Target, UPF0122 protein GX755_01120 from Syntrophomonadaceae bacterium: MEKVSRMALLLDFYGGLLTDKQRRVFELYYDHNLSLGEIAEECRISRQAVHDLLKRSEKSLESYELRLGLLDKFQRNQRKIKEALNWLKTLPQDGQGVETIDRISNLLYEIMDVEDDSHRV

Starting nanobody, numbered sequentially along the chain: QVQLVESGGGLVQAGGSLRLSCAASGFTFNVWRMEWYRQAPGKEREGVASILFTGHGTRYADSVKGRFTISRDNAKNTVYLQMNSLKPEDTAVYYCNVKDFDPNFRLTSYWGQGTQVTVSA

Predicted complex (target, then binder):
Amino acid sequence: MEKVSRMALLLDFYGGLLTDKQRRVFELYYDHNLSLGEIAEECRISRQAVHDLLKRSEKSLESYELRLGLLDKFQRNQRKIKEALNWLKTLPQDGQGVETIDRISNLLYEIMDVEDDSHRV
Amino acid sequence: QVQLVESGGGLVQAGGSLRLSCAASGFTFNVWRMEWYRQAPGKEREGVASILFTGHGTRYADSVKGRFTISRDNAKNTVYLQMNSLKPEDTAVYYCNVKDFDPNFRLTSYWGQGTQVTVSA
């Protein structure tokens, strides 16, 4: 997995364990692609402070994943749910089995999609 | 990779009908749930209807129940929205949405460009 993608995902899982300043600086760099100079100006701190915050934040996030493994577990679970959905598509999609297929599919979507979408039907 | 193309929008008088189409392509696995959303000027995007891969398991927003019908043709990877008894409050840009896994097994939403529906009094 590419480093930028990995750091963004780790921020999603562990960002709440960072200080507000660490999280803000990390988001600006990895999610918004700002330069160290742009972040320094935005946050009113030195470029060295930005660099140090990023390095400490990266180390902390990797340490949390080493101990907790939430990202690895999430990706393994999502892979298995995708496989289960693909197996459901091999079942006959007519007759009495359709309602059961729909019920199972909806449960799997709920497990995959943990975000609250208040505008979804 | 995923591409969605909406069509069928236009100007129609209140009480009239329109049929929207959304052609989908570029999937790494079959699309399980296809959805229609709409966004009126100055408002948040809201869900209108959804349908599961079986062609069943339909859901509708309360504001459109009994007037709108969602359907799909899996052979053409196309979803349809039949809109009857249209009202001025149905005026919006209508978007097709699907979710598919990205390379990191994160479920990602893909949106079409939208098609304008305008209902005159």

All structures and binding outcomes here are computed, and none has been measured.

## Round 1: positions 30, 50 and 52

The first variant is N30->S/S50->R/L52->M. In the starting design, which serves as the reference, N30 of CDR1 rests against the target's K89. In CDR2, S50 grazes target V121 and L52 lies against target D102.

Predicted binding is reduced, and the reference stays. The variant has no reliable bound structure, so its contacts cannot be read. Arginine may be too bulky for the serine's place, but the three mutations cannot be separated.

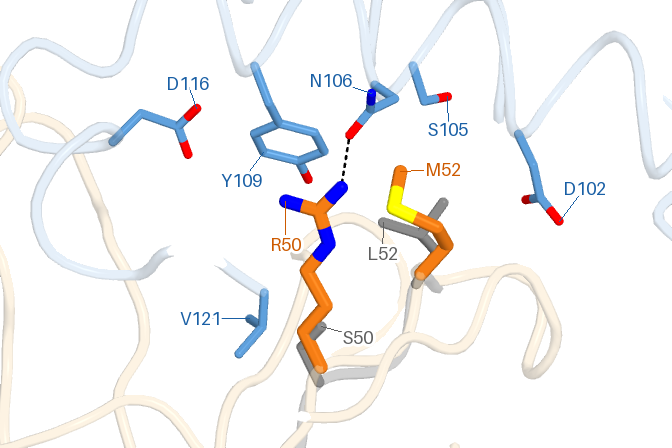
Binder mutations L52->M and S50->R near target D102, Y109 and V121, with old side chains gray, new ones orange and target residues blue. Dashes in these pictures mark polar contacts in a single prediction; a bond that most other predictions lack is treated as absent in the text.

## Round 2: positions 47, 105 and 106

G47->N/F105->I/R106->Y changes the framework and CDR3. The binder's G47 makes a backbone-to-backbone hydrogen bond with target H119, F105 sits against target Q78 and R79, and R106 forms a salt bridge with target D12.

This variant underperforms in silico by a wide margin and is dropped. The model cannot place it with confidence. Tyrosine cannot supply the charge that pairs with the target's aspartate, which is one plausible cost alongside the lost aromatic ring at 105 and the added side chain at 47.

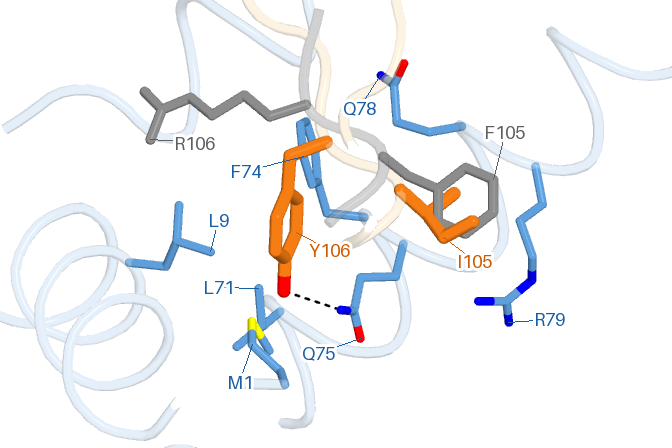
Binder mutations R106->Y and F105->I, with target L9, Q75, Q78 and R79.

## Round 3: positions 52, 53 and 101

In L52->I/F53->Y/F101->W, each binder residue is replaced by a chemical relative. L52 touches target D102, F53 nestles among target K89, Q93 and I101, and F101 of CDR3 meets target Q78, K82 and M112.

Predicted binding is reduced, so the starting design remains the reference. No dependable pose emerges. Even similar residues differ in branching or bulk, and a close fit at any of these sites might not tolerate that.

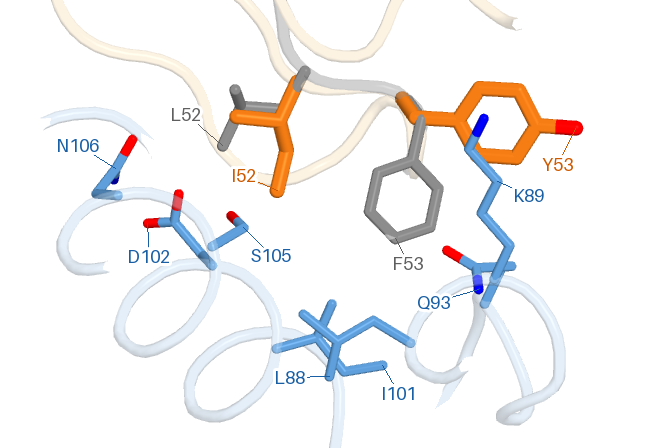
Binder mutations F53->Y and L52->I, with target K89, Q93, I101 and D102.

## Round 4: positions 31, 99 and 101

Next comes V31->I/K99->R/F101->Q. The binder's V31 only brushes target K89. Its K99 pairs with target D113 while lying near the like-charged target R120, and its F101 covers target Q78, K82 and M112.

The variant outperforms the reference in silico and replaces it, carrying all three mutations forward. I31 now packs against target L85, N86 and K89, R99 forms a salt bridge with target D116 while still near R120, and Q101 makes only slight contact with target M112.

Elsewhere, the binder's W32 gains contact with target K82 and M112, and its N30 hydrogen-bonds to target K89. Binder E35, Y37 and N104 lose their interactions with target R120, D117 and L9, respectively. The larger isoleucine may fill space along the target helix, and removing the phenylalanine may let W32 settle in, but the gain belongs to the set.

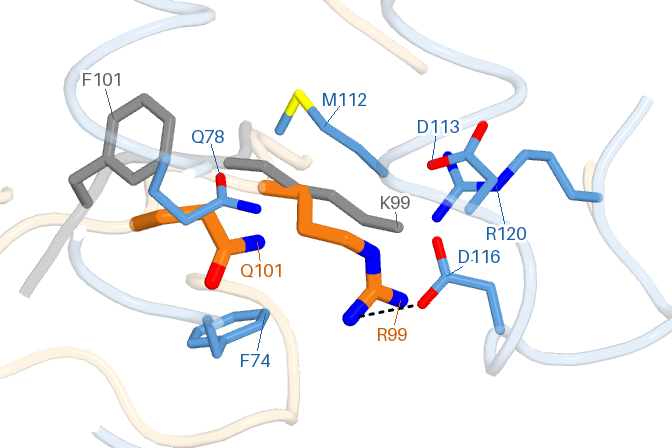
Binder mutations K99->R and F101->Q near target Q78, M112, D113, D116 and R120, with the old binder laid onto the new pose.

## Round 5: position 52

L52->N is tested alone. In the new reference, this binder leucine lies against target D102, S105 and Y109.

Predicted binding is sharply reduced, and the leucine stays. The variant's placement is uncertain. Asparagine is close in size but polar, so the site probably depends on nonpolar packing, particularly against the tyrosine ring. Since the variants with methionine or isoleucine also lost ground, albeit with other mutations, leucine's shape may matter too.

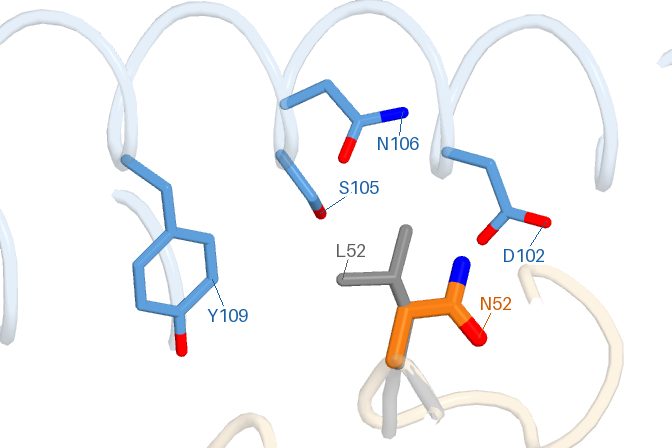
Binder mutation L52->N near target D102, S105 and Y109, with the variant laid onto the reference pose.

## Round 6: positions 47, 49 and 50

G47->Q/A49->L/S50->D enlarges three small binder residues facing the target's C-terminal tail. G47 bonds to the backbone of target H119, while A49 and S50 skim target V121.

The combination falls far below the reference in silico and is set aside. It yields no trustworthy complex. Larger side chains could crowd the tail or disturb the nanobody's own packing, though no single one can be blamed.

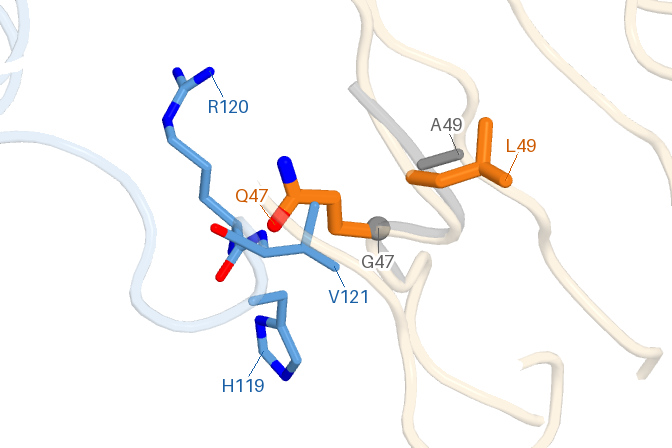
Binder mutations G47->Q and A49->L near target H119, R120 and V121, overlaid on the reference pose.

## Round 7: positions 47, 52 and 53

The mutations are G47->I/L52->N/F53->L. The binder's G47 holds the backbone of target H119, L52 contacts target D102, S105 and Y109, and F53 contacts target L88, K89 and I101.

Predicted binding is greatly reduced, leaving the reference in place. The binding mode is unresolved. L52->N causes a large loss alone and could account for this one, so the round says little about the other two mutations.

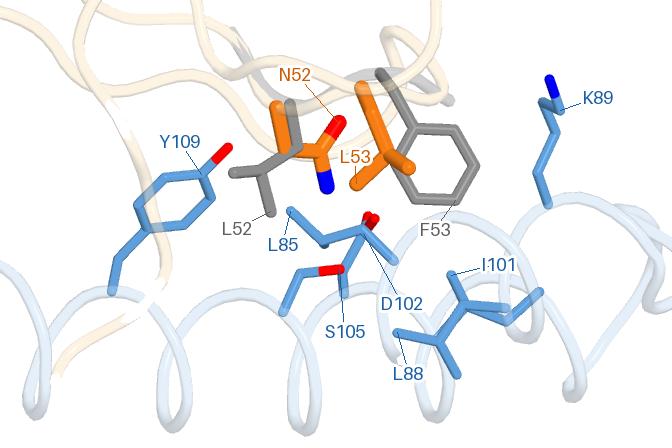
Binder mutations F53->L and L52->N near target L88, K89, I101, D102 and Y109, overlaid on the reference pose.

## Round 8: position 30

N30->R replaces a binder asparagine that both touches and hydrogen-bonds to target K89.

The variant strongly underperforms in silico and is not kept. There is no firm pose to inspect, but a long, positive side chain beside a lysine could bring repulsion or crowding. The serine of round 1, which may be too short to keep the contact, was never tested alone.

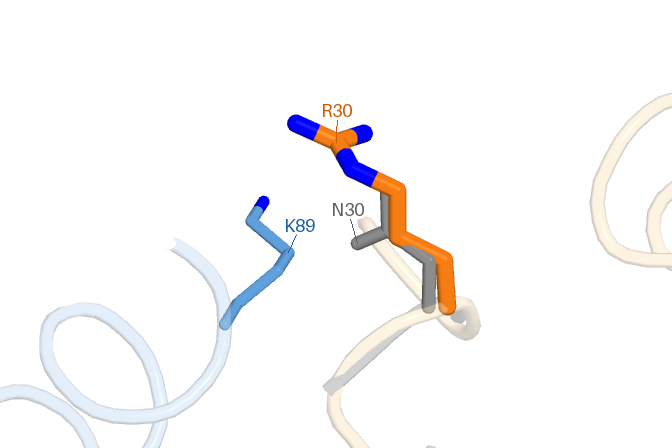
Binder mutation N30->R beside target K89, overlaid on the reference pose.

## Round 9: position 49

A49->P alters a framework residue of the binder that has only marginal contact with target V121.

Predicted binding is heavily reduced, and alanine is retained. The model finds no convincing complex, and so slight a contact does not explain the loss. Proline lacks a backbone NH and may distort the strand leading into CDR2. Together with the leucine variant, this suggests a structural role for the small alanine.

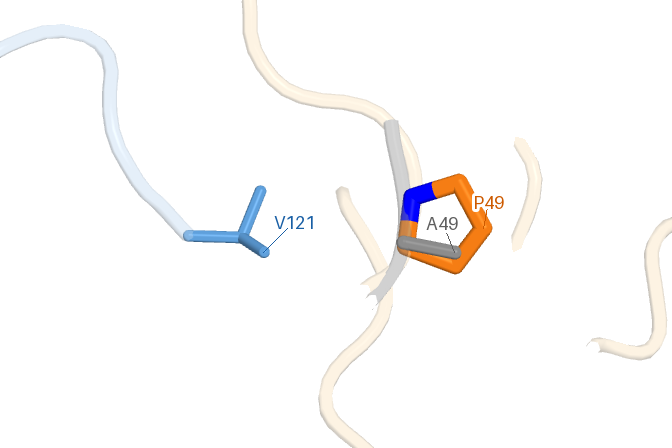
Binder mutation A49->P near target V121, overlaid on the reference pose.

## Round 10: position 99

R99->G removes the binder side chain that packs against target D116 and forms a salt bridge with it, close to target R120.

In silico, the variant underperforms severely, so R99 stays. Its pose is undetermined. The salt bridge is probably worth more than any relief from the nearby positive charge, and glycine may also loosen the base of CDR3.

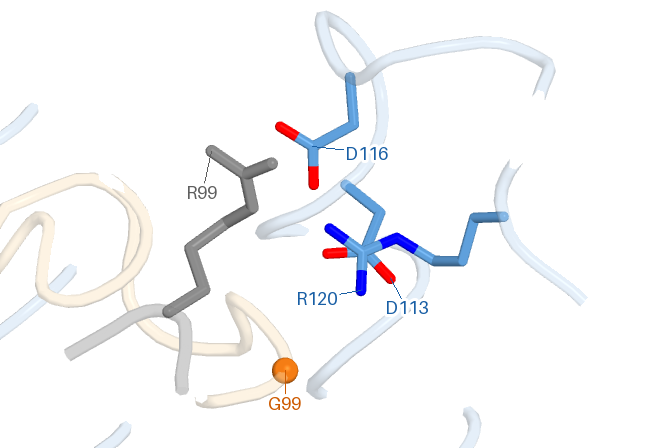
Binder mutation R99->G near target D113, D116 and R120, overlaid on the reference pose.

## Round 11: position 53

F53->K exchanges the binder's aromatic ring, which sits against target L88, K89 and I101, for a flexible, charged chain.

Predicted binding is much reduced, and the mutation is discarded. No clear bound arrangement results. Lysine would put a charge on a largely hydrophobic patch, next to another lysine. The tyrosine and leucine variants also lost ground, consistent with a preference for a plain nonpolar ring, but both carried other mutations.

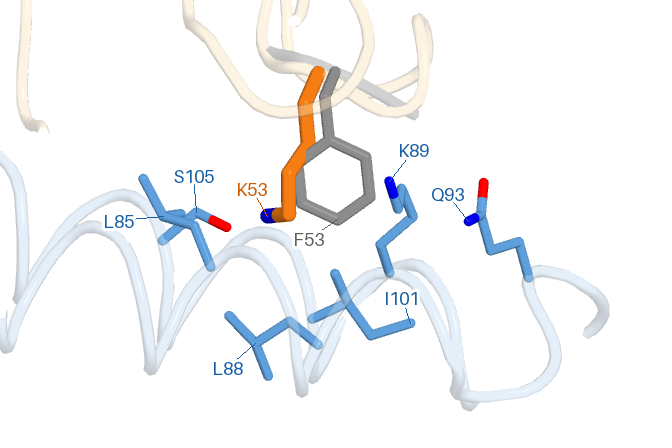
Binder mutation F53->K near target L88, K89 and I101, overlaid on the reference pose.

## Round 12: positions 31, 52 and 99

I31->V/L52->G/R99->K restores two starting residues and removes the side chain at 52. The binder's I31 contacts target L85, N86 and K89, L52 contacts target D102, S105 and Y109, and R99 pairs with target D116.

The variant underperforms markedly in silico and is dropped. It cannot be positioned reliably. Losing the leucine's packing could be enough, so this result does not establish the separate value of I31 or R99.

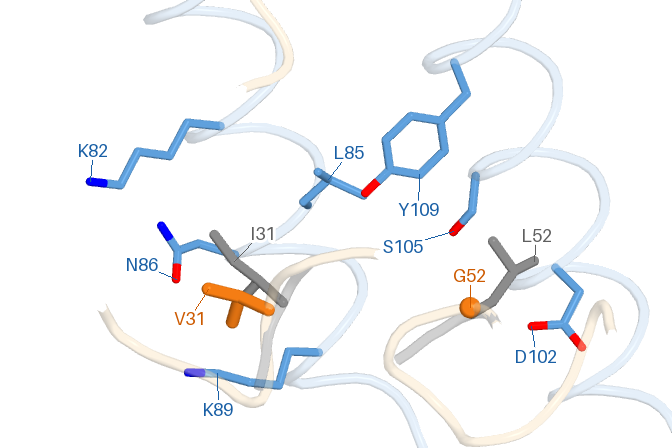
Binder mutations I31->V and L52->G near target L85, K89, D102 and Y109, overlaid on the reference pose.

## Round 13: positions 47, 50 and 104

G47->P/S50->D/N104->I spans the framework and two loops. The binder's G47 bonds to the backbone of target H119, while S50 and N104 lightly touch target V121 and S5, respectively.

Predicted binding is reduced, and the reference holds. Neither P47 nor D50 keeps a stable contact, and I104 just reaches target L9. The binder's R33 also loses the salt bridge to target D113 and the contact with target R120 that it makes in the reference. Losing the backbone bond to the tail may contribute, as it might for the other replacements of G47, though none is tested alone.

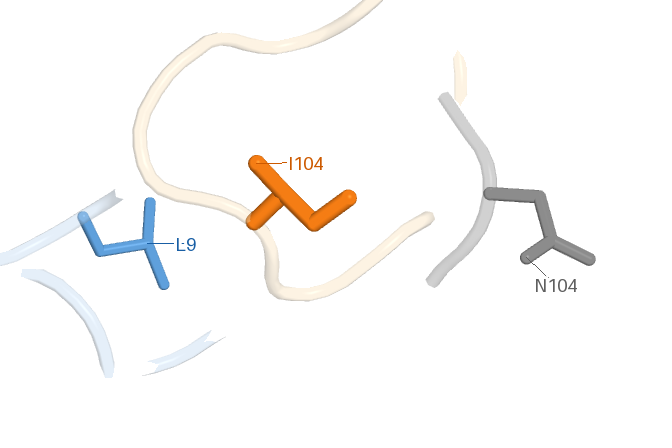
Binder mutation N104->I near target L9, with the old binder laid onto the new pose.

## Round 14: position 54

T54->W changes a CDR2 threonine that rests on target V98 and D102 and hydrogen-bonds to the latter.

Predicted binding is steeply reduced, so the threonine remains. The modelled complex is too uncertain to assign contacts. Tryptophan removes the hydroxyl and adds a large ring, probably a poor trade so close to the target helix.

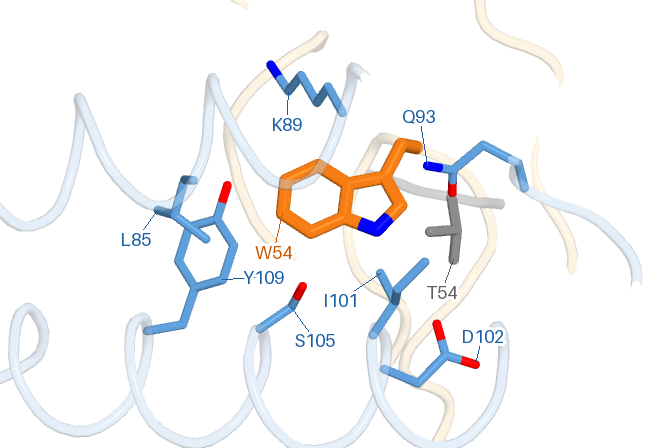
Binder mutation T54->W, with target Q93, I101, D102 and S105.

## Round 15: position 103

P103->L changes a CDR3 residue that makes no consistent contact with the target.

Predicted binding is improved, and this variant becomes the reference. L103 also stays clear of the target, so direct contact does not explain the gain. Elsewhere, the binder's I31 gains a backbone hydrogen bond to target Y109, R33 hydrogen-bonds to target N106, and E35 regains contact with target R120. R33 gives up its interactions with target D113 and its packing against R120, and L52 leaves target S105. Releasing the proline's backbone constraint may let the loops seat differently.

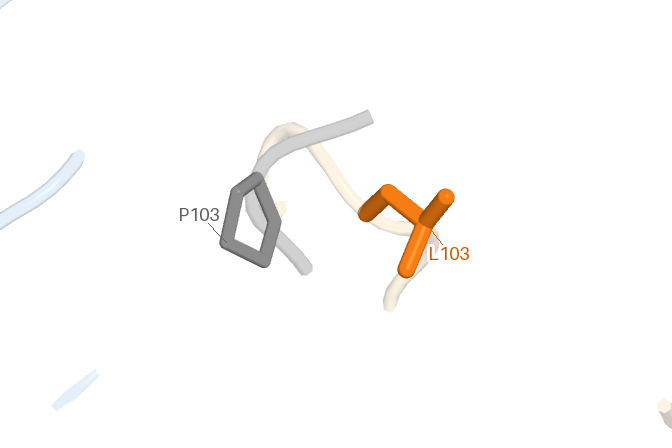
Binder mutation P103->L, with no target residue close enough to be drawn.

## Round 16: positions 31, 47 and 99

I31->N/G47->Q/R99->G acts on three anchoring points. The binder's I31 now packs against target K82, L85, N86 and K89, and its backbone bonds to target Y109. G47 still holds target H119, and R99 now pairs with target D113.

The variant substantially underperforms in silico and is not carried forward. No credible pose is found. R99->G already caused a large loss alone in round 10, so any added cost from the other mutations is unknown.

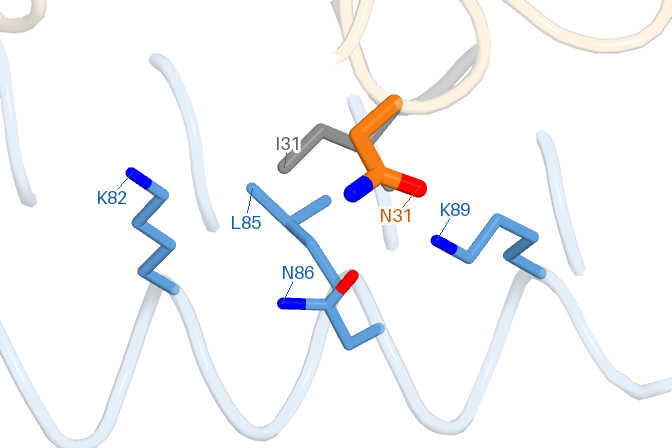
Binder mutation I31->N near target K82, L85, N86 and K89, overlaid on the reference pose.

## The best design

The best design comes from round 15 and carries V31->I/K99->R/F101->Q/P103->L. It far outperforms the starting nanobody in silico, although its predicted interface is only moderately confident.

Its sequence: QVQLVESGGGLVQAGGSLRLSCAASGFTFNIWRMEWYRQAPGKEREGVASILFTGHGTRYADSVKGRFTISRDNAKNTVYLQMNSLKPEDTAVYYCNVRDQDLNFRLTSYWGQGTQVTVSA

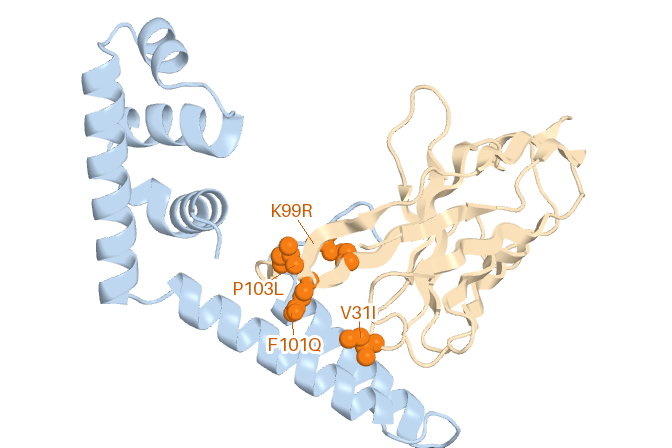
The whole final complex, with the target pale blue, the binder pale orange and the side chains that differ from the start as orange spheres.

## What the predictions favor

The predictions favor nonpolar packing on the target's helical face around L85, L88, I101 and Y109. The binder supplies it through I31, W32, L52 and F53, with single mutations supporting the leucine and phenylalanine most directly. Nearby, compact polar residues are preferred: threonine at binder position 54 bonds to target D102, and asparagine suits position 30 better than arginine.

Positive binder side chains meet the target's acidic residues, with R99 reaching D113 or D116 and R106 reaching D12, while binder E35 pairs with target R120. Of these, only R99 is tested alone. In CDR3, Q101, N104 and F105 line the target's stretch from Q75 to K82, and leucine is favored over proline at 103 despite making no steady contact.

Beside the target's tail, keeping the binder's G47, A49 and S50 small looks safest, though the evidence comes mostly from combined mutations. The clearest things to avoid in the binder are asparagine at 52, positive charge at 30 or 53, a bulky ring at 54, proline at 49 and loss of the basic side chain at 99.